User: The target is the protease inhibitor Inh from Rhodobacterales, possibly a single domain of it.

Target sequence: MMRCLVACLICAATPLWAEEPLDGAAFEARVTGKTLTFQVQGQSYGAEQYLPGRRVIWAFDGGPCHAGHWFEPDPGRICFRYDHDPGDLQCWAFFDDGGQLRARFEGALPQDDLIEARRSPVPLACPGPDVGV

Starting nanobody, numbered sequentially: QVQLQESGGGLVQAGGSLRLSCAASGSIPLLIKMGWYRQAPGKEREQVAGITLSGETNYADSVKGRFTISRDNDTVYLQMNSLKPEDTAVYYCAARRAFGSGGSDKYDYWGQGTQVTVSS

Co-folded model of the target and the binder:
């Protein structure tokens, strides 16, 4: 009868490696042609439609639409600029969290992340004058 | 949704100090900028100081070296030193959420204001 050696399970706490954010190419491939809704701390926050050419349309729930674009000034840093306030740059890191996007504003804590709640090919419904439709 | 409440205003003699506080409450979204504005009677509202979530600060030229803005989560402070009679105004707290309107105001939420009166 061979007695098994006591397996010393080294309960080394596996270091939680820091998640790497999506780079611009991976982000573009994930979002282009889709409308994503976002939540913060389980509450609906808003939705963004991602168009070809890195263009975007953002709306808060029940709010007006704001057109803009995104770009990647540094790897994994996704910055948004809206057309009627071009001096207001908002930069985010986007993580793939089990098939959902998680967006972290530059300098924010993880508890303030925006979480993708829904992804759909349906455009945002934008109230306003009939423009090119 | 979000309420901003200022405190710490009052009457002070010239050369004195005041510390203003502003706390956000309610269903607080991510506030990427917070700031202080003031409006004296018969004048337009003007920016006094601002602070971003990353800690970058800006000040009006008229208050540089005398006023200090600071932030702890969703609470913003304005330390006002070496106060002058021309600092007399209603002081307003303001905050901007992530993906805010991007409109001309640049701020989505405003407090009701707190009076600061500097006597000569």
């Amino acid at each position: 009868m061979m007695r098994c050696l006591v397996a010393c399970l080294i309960c080394a706490a596996t270091p939680l490696w820091a998640e790497e954010p999506l780079d611009g190419a991976a982000f573009e491939a994930r979002v282009t042609g889709k409308t994503l809704t976002f939540q913060v701390q389980g509450q609906s926050y808003g939705a963004e439609q991602y168009l070809p050419g890195r263009r975007v349309i953002w709306a808060f729930d029940g709010g007006p639409c704001h057109a803009g674009h995104w770009f990647e000034p540094d790897p994994g840093r996704i910055c948004f600029r809206y057309d009627h306030d071009p001096g207001d740059l908002q930069c985010w890191a986007f993580f793939d969290d089990g098939g959902q996007l998680r967006a972290r504003f530059e300098g924010a804590l993880p508890q303030d992340d925006l979480i993708e709640a829904r992804r759909s090919p349906v455009p945002l419904a934008c109230p306003g004058p009939d423009v090119g439709v | 949704q979000v309420q901003l409440q200022e405190s710490g205003g009052g009457l002070v003699q010239a050369g004195g100090s005041l510390r203003l506080s502003c706390a956000a409450s309610g269903s607080i979204p991510l506030l990427i900028k917070m700031g202080w504005y003031r409006q004296a009677p018969g004048k337009e509202r003007e920016q006094v100081a601002g602070i971003t979530l990353s800690g970058e600060t800006n000040y009006a030229d008229s208050v540089k070296g005398r006023f200090t803005i600071s932030r702890d989560n969703d609470t913003v402070y304005l330390q006002m030193n070496s106060l002058k009679p021309e600092d007399t105004a209603v002081y307003y707290c303001a905050a901007r959420r992530a993906f805010g309107s991007g409109g001309s105001d640049k701020y989505d939420y405003w407090g009701q204001g707190t009076q600061v009166t500097v006597s000569s």

Expert: All the structures and binding outcomes here are computed, and none has been measured.

User: What happens with tyrosine in place of Pro29 and lysine in place of Arg97 in the nanobody?

Expert: Predicted binding is about the same, so the starting design remains the reference. In CDR1, Tyr29 keeps proline's contact with the target's Tyr45 and adds Phe60. In CDR3, Lys97 lies against Phe60 as arginine does. The extra contact brings no evident benefit.

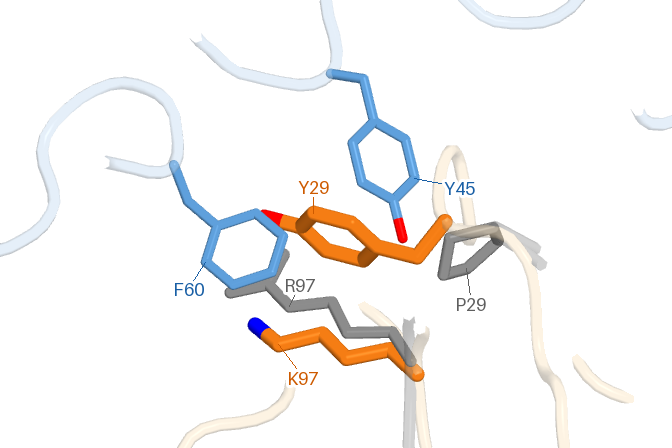
Tyrosine in place of Pro29 and lysine in place of Arg97, with old side chains gray, new ones orange, and target Tyr45 and Phe60 blue. Throughout, dashed lines are the polar contacts of just the one model drawn; the text goes by what most predictions agree on, which may be fewer bonds.

User: And glutamate in place of Ser27, with glutamine in place of Ala98?

Expert: This mutant is a poorer predicted binder, with no reliable pose. In the reference, Ser27 only grazes the target, while Ala98 sits against target Trp92 and hydrogen-bonds through its backbone to Tyr45. Glutamine may be too large there, though either mutation could be responsible.

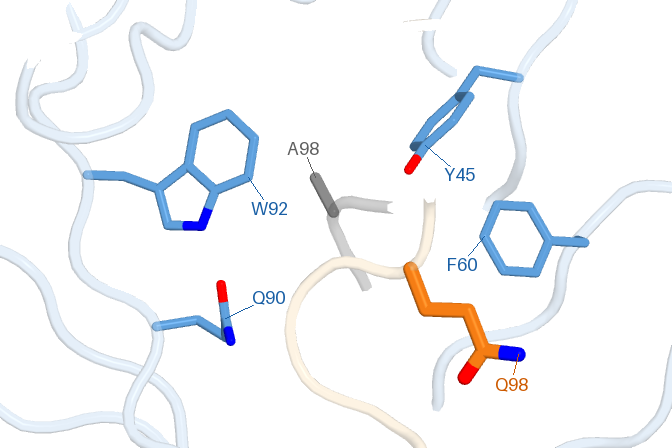
Glutamine in place of Ala98, with target Tyr45, Gln90 and Trp92.

User: What about serine in place of Pro29 and glycine in place of Ser101?

Expert: That gives a better predicted binder, which becomes the reference. Ser29 touches the target's Tyr45 more lightly than proline does, but neighboring Ile28 now rests on target Val40, Gln41 and Gln43. Gly101 replaces glancing contacts with a backbone hydrogen bond to target His84. Both loops may settle more easily, but the two effects cannot be separated.

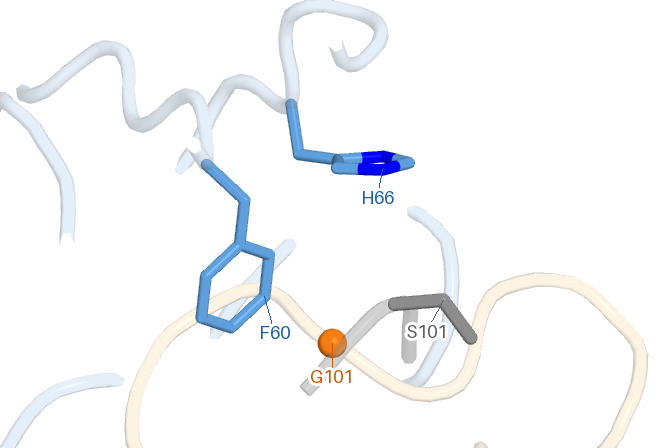
Glycine in place of Ser101, with target Phe60 and His66.

User: Methionine in place of Ile28, and asparagine in place of Gly100?

Expert: The pair makes a poorer predicted binder. Of isoleucine's three target partners, Met28 keeps only Gln41. Asn100 retains the backbone bond to target His84, while the one to His66 passes to the nanobody's Gly101.

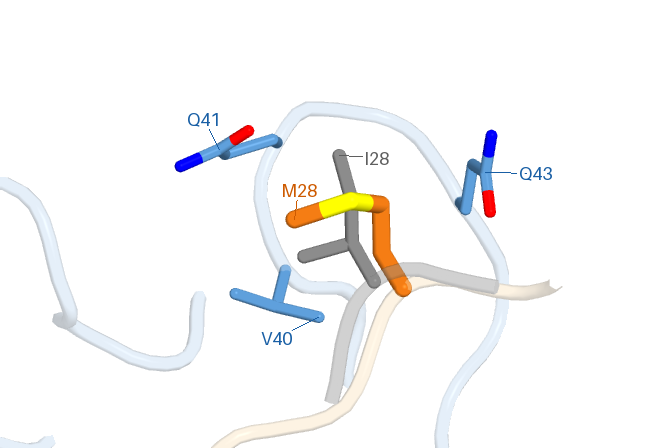
Methionine in place of Ile28, with target Val40, Gln41 and Gln43.

User: How does asparagine in place of Leu53 fare, with aspartate in place of Arg97?

Expert: It is a far poorer predicted binder, and its placement is uncertain. Leu53, in CDR2, covers the target's Phe105 and Ala108, and Arg97 lies on Phe60. Short polar side chains probably serve these nonpolar surfaces badly.

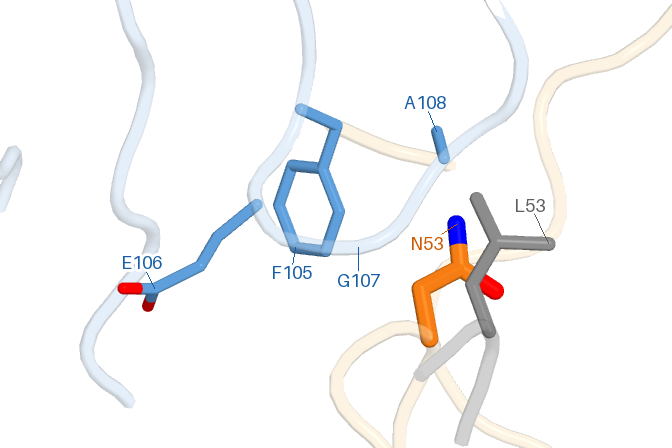
Asparagine in place of Leu53, with target Phe105 and Ala108.

User: Isoleucine in place of Leu30, plus tyrosine in place of Phe99?

Expert: A far poorer predicted binder results. Ile30 stays on the target's Trp92 and swaps Asp112 for Leu114. Tyr99 keeps all of phenylalanine's partners: target Trp58, Phe80, Tyr82, Trp92 and Leu114. Burying a hydroxyl there could be costly, but the contacts themselves do not explain the drop.

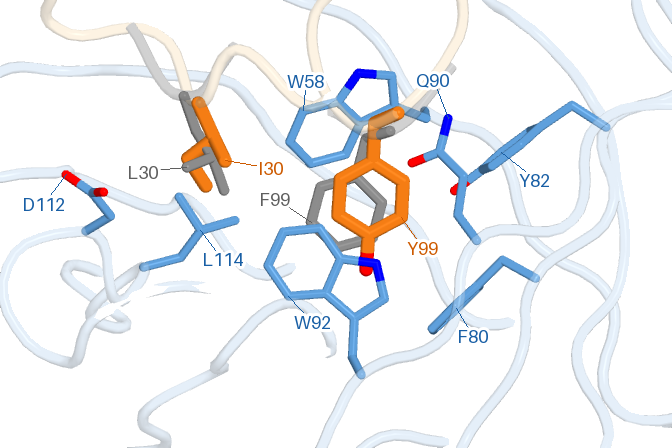
Tyrosine in place of Phe99 and isoleucine in place of Leu30, with target Trp58, Tyr82, Trp92 and Leu114.

User: Suppose we put glycine in place of Phe99 and methionine in place of Gly100.

Expert: The mutant is a poorer predicted binder. Gly99 gives up the ring's packing, keeping just the backbone bond to target Gln90. Met100 reaches target Phe38, Trp58, Trp92 and Phe94 but loses glycine's bonds to His66 and His84. The pose shifts, and the nanobody's Ile28 loses its contacts.

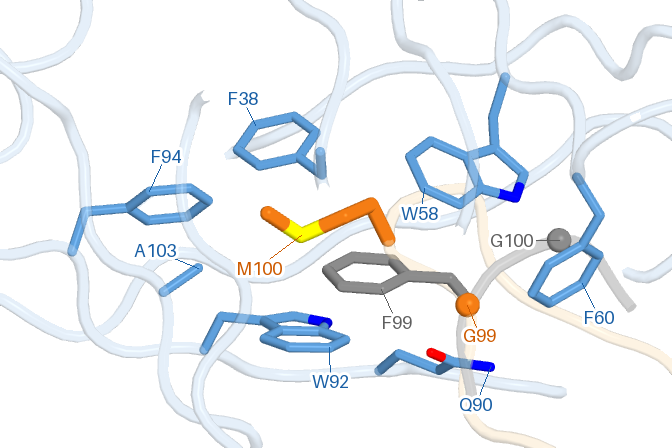
Methionine in place of Gly100 and glycine in place of Phe99, with target Phe38, Trp58 and Trp92, the old binder overlaid on the new pose.

User: What does glutamate in place of Gly100 do alone?

Expert: It makes a far poorer predicted binder. The backbone bonds to target His66 and His84 give way to one with Gln90 and packing against Phe60. A charged side chain seems to keep this stretch of CDR3 from approaching the histidines.

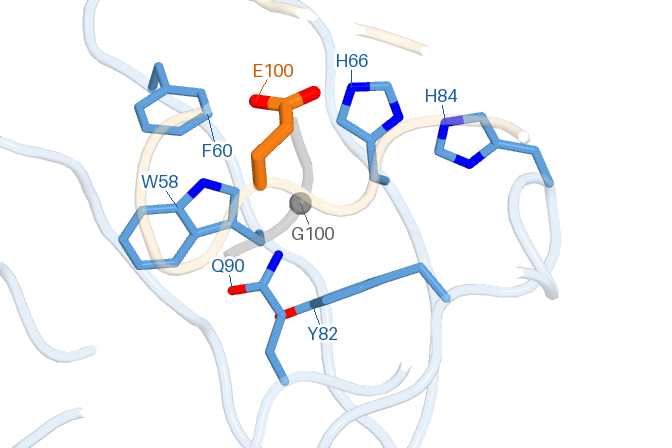
Glutamate in place of Gly100, with target Phe60, His66, His84 and Gln90.

User: And tyrosine in place of both Arg97 and Gly100?

Expert: This is a far poorer predicted binder, lacking any dependable pose. A ring at 97 might suit target Phe60, but one at 100 plausibly crowds the spot where glycine meets the target's histidines.

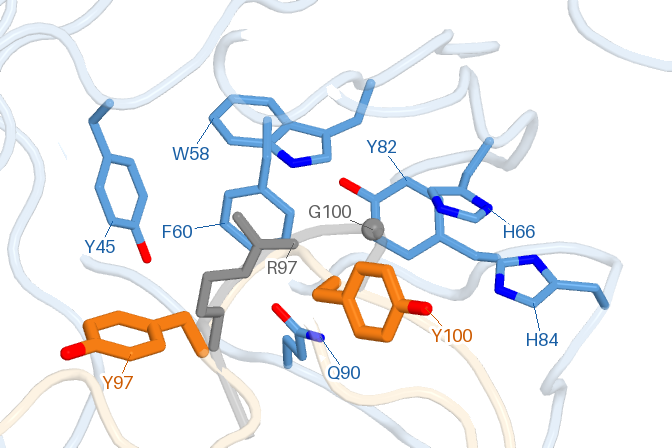
Tyrosine in place of Gly100 and Arg97, with target Phe60, His66 and His84.

User: Glutamine in place of Arg97, with glycine in place of Phe99?

Expert: The result is a better predicted binder and the new reference. Gln97 spans the target's Tyr45 as well as Phe60. Gly99 loses the aromatic packing but holds its backbone bond to target Gln90. In CDR1, Ile28 lets go, while Ser29 gains target Val40 and Leu30 gains Tyr45 and Leu114, perhaps compensating for the missing ring. Neither mutation can be credited alone, but Phe99 is dispensable in this combination.

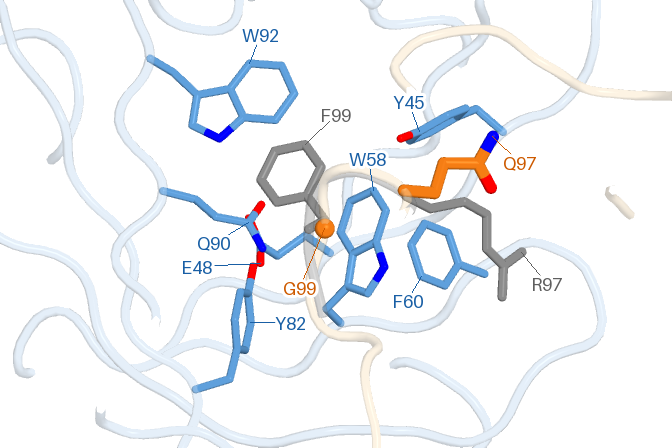
Glycine in place of Phe99 and glutamine in place of Arg97, with target Tyr45, Phe60, Gln90 and Trp92.

User: How about isoleucine in place of Leu53 and arginine in place of Gly100?

Expert: Together they give a far poorer predicted binder. Ile53 preserves the contacts with target Phe105 and Ala108, so suspicion falls on Arg100. It abandons target His84 for Phe60 and Gln90, as glutamate does, suggesting that bulk matters more than the sign of the charge.

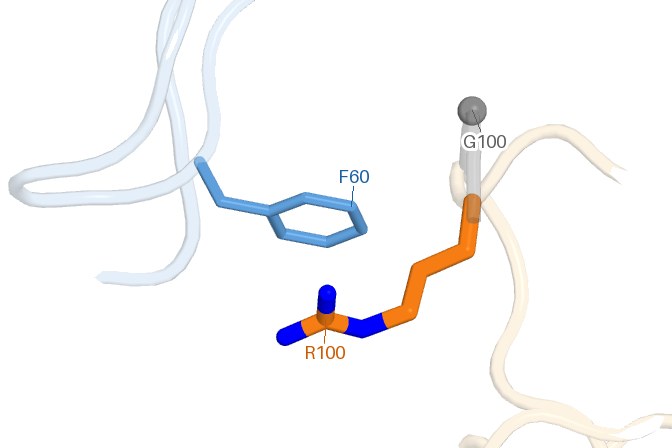
Arginine in place of Gly100, with target Phe60, the old binder overlaid on the new pose.

User: Arginine in place of Gly102, by itself?

Expert: This mutant is a better predicted binder and takes over as the reference. Arg102 trades a backbone bond to target His84 for packing against Phe60, possibly a cation–π interaction. That apparently outweighs also losing Gly101's bond to target His84 and Lys106's salt bridge to target Asp85.

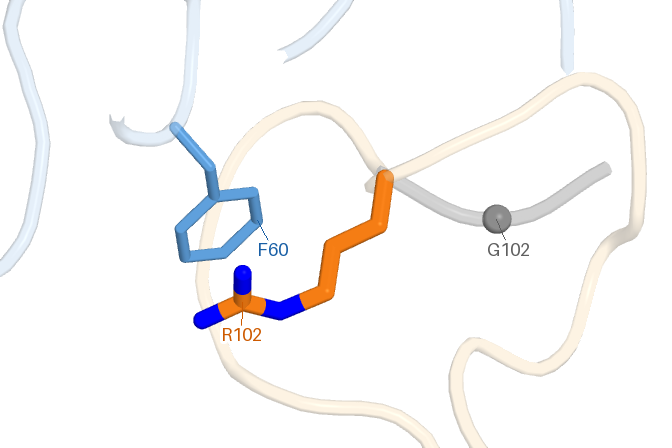
Arginine in place of Gly102, with target Phe60, the old binder overlaid on the new pose.

User: What about proline in place of Gln97 and glutamate in place of Gly100?

Expert: It is a far poorer predicted binder, with no trustworthy pose. Proline removes the side chain spanning target Tyr45 and Phe60 and restricts the backbone. Glutamate at 100, already unfavorable alone in an earlier reference, may be enough to explain the result.

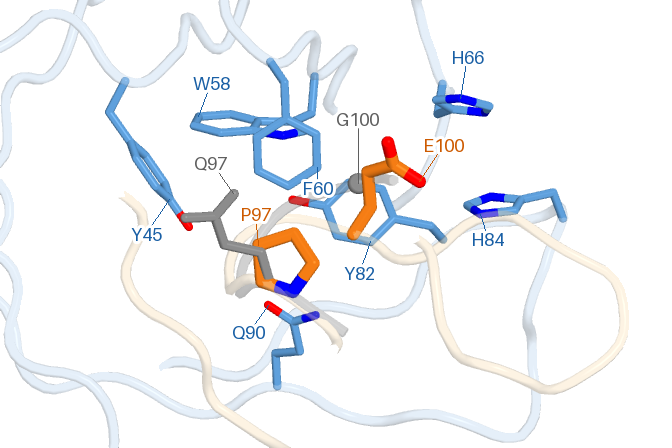
Glutamate in place of Gly100 and proline in place of Gln97, with target Tyr45, Phe60 and His84.

User: Glutamate in place of Arg102, and asparagine in place of Gly103?

Expert: These yield a far poorer predicted binder. Glu102 leaves target Phe60 and merely brushes Pro64, His66 and His84. Asn103 loses glycine's backbone bond to target His66. Either loss could matter, and acidic side chains may be unwelcome on this aspartate-rich target.

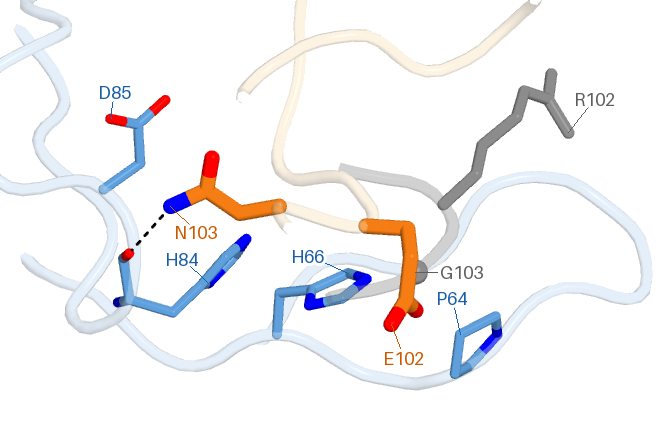
Glutamate in place of Arg102 and asparagine in place of Gly103, with target Pro64, His66, His84 and Asp85, the old binder overlaid on the new pose.

User: Serine in place of Gly100, with tyrosine in place of Ser104?

Expert: The mutant is a far poorer predicted binder. Ser100 still hydrogen-bonds to target His84 and adds Trp58, His66 and Tyr82, while Tyr104 finds no stable partner where serine grazes His84. In CDR1, Ser29 loses target Val40 and Asp112, and Leu30 exchanges Leu114 for Phe105. Even a small side chain at 100 may disturb the fit, though tyrosine could contribute.

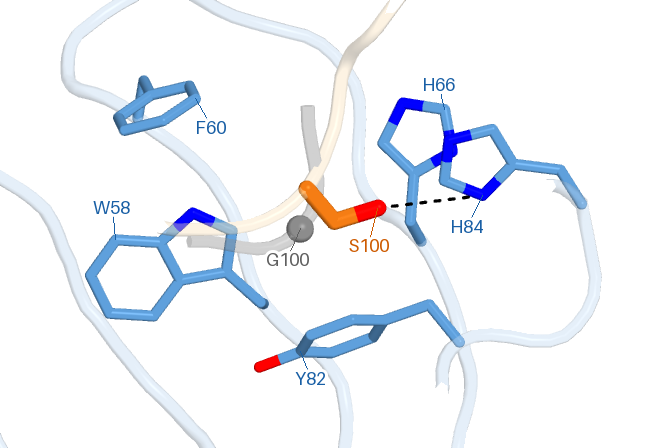
Serine in place of Gly100, with target Trp58, His66, Tyr82 and His84.

User: And phenylalanine in place of Ile32, with proline in place of Gly101?

Expert: That is a poorer predicted binder, so the reference stands. Phe32 adds target Asp88 to isoleucine's Gln90 and Phe105. Pro101 turns faint contacts into packing on target His66, Tyr82 and His84, with a backbone bond to His66. However, Gly100 loses its bond to target His84 and Gln97 leaves Phe60, which may cancel those gains.

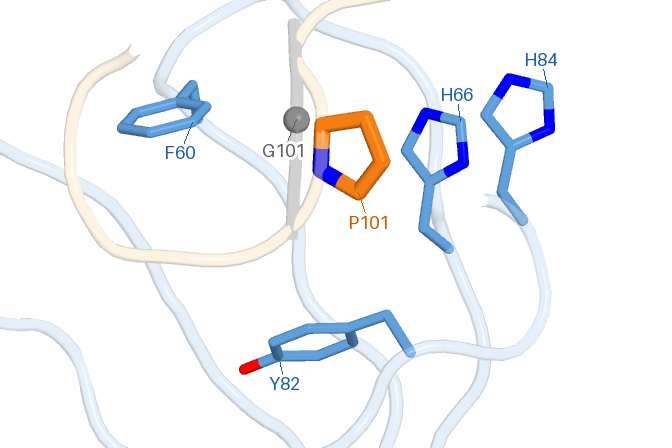
Proline in place of Gly101, with target His66, Tyr82 and His84.

User: Which design is best overall, and what does this target want?

Expert: The best carries Ser29, Gln97, Gly99, Gly101 and Arg102. It is a far better predicted binder than the start, with a confidently modelled interface.

Its sequence: QVQLQESGGGLVQAGGSLRLSCAASGSISLLIKMGWYRQAPGKEREQVAGITLSGETNYADSVKGRFTISRDNDTVYLQMNSLKPEDTAVYYCAARQAGGGRGSDKYDYWGQGTQVTVSS

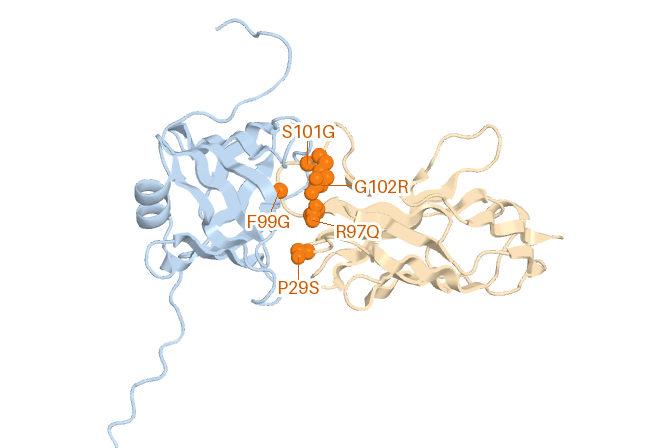
The whole final complex, target pale blue and nanobody pale orange, with side chains that differ from the start as orange spheres.

The predictions favor aliphatic side chains at nanobody positions 30, 32, 53 and 98, covering the target's Tyr45, Trp92, Phe105 and Leu114. Gln97 and Arg102 lie against target Phe60. Arg96 forms salt bridges with target Asp85 and Asp88, and Lys33 with Asp88, while Ser29 hydrogen-bonds to Asp112.

They also favor a glycine-rich CDR3, with the backbone at 99, 100 and 103 bonding to the target's Gln90, His84 and His66, respectively. Above all, avoid a side chain at 100, since every mutant with one is a poorer predicted binder. Acidic residues in CDR3 and a short polar residue at 53 also look unfavorable, though most of that evidence comes from paired mutations.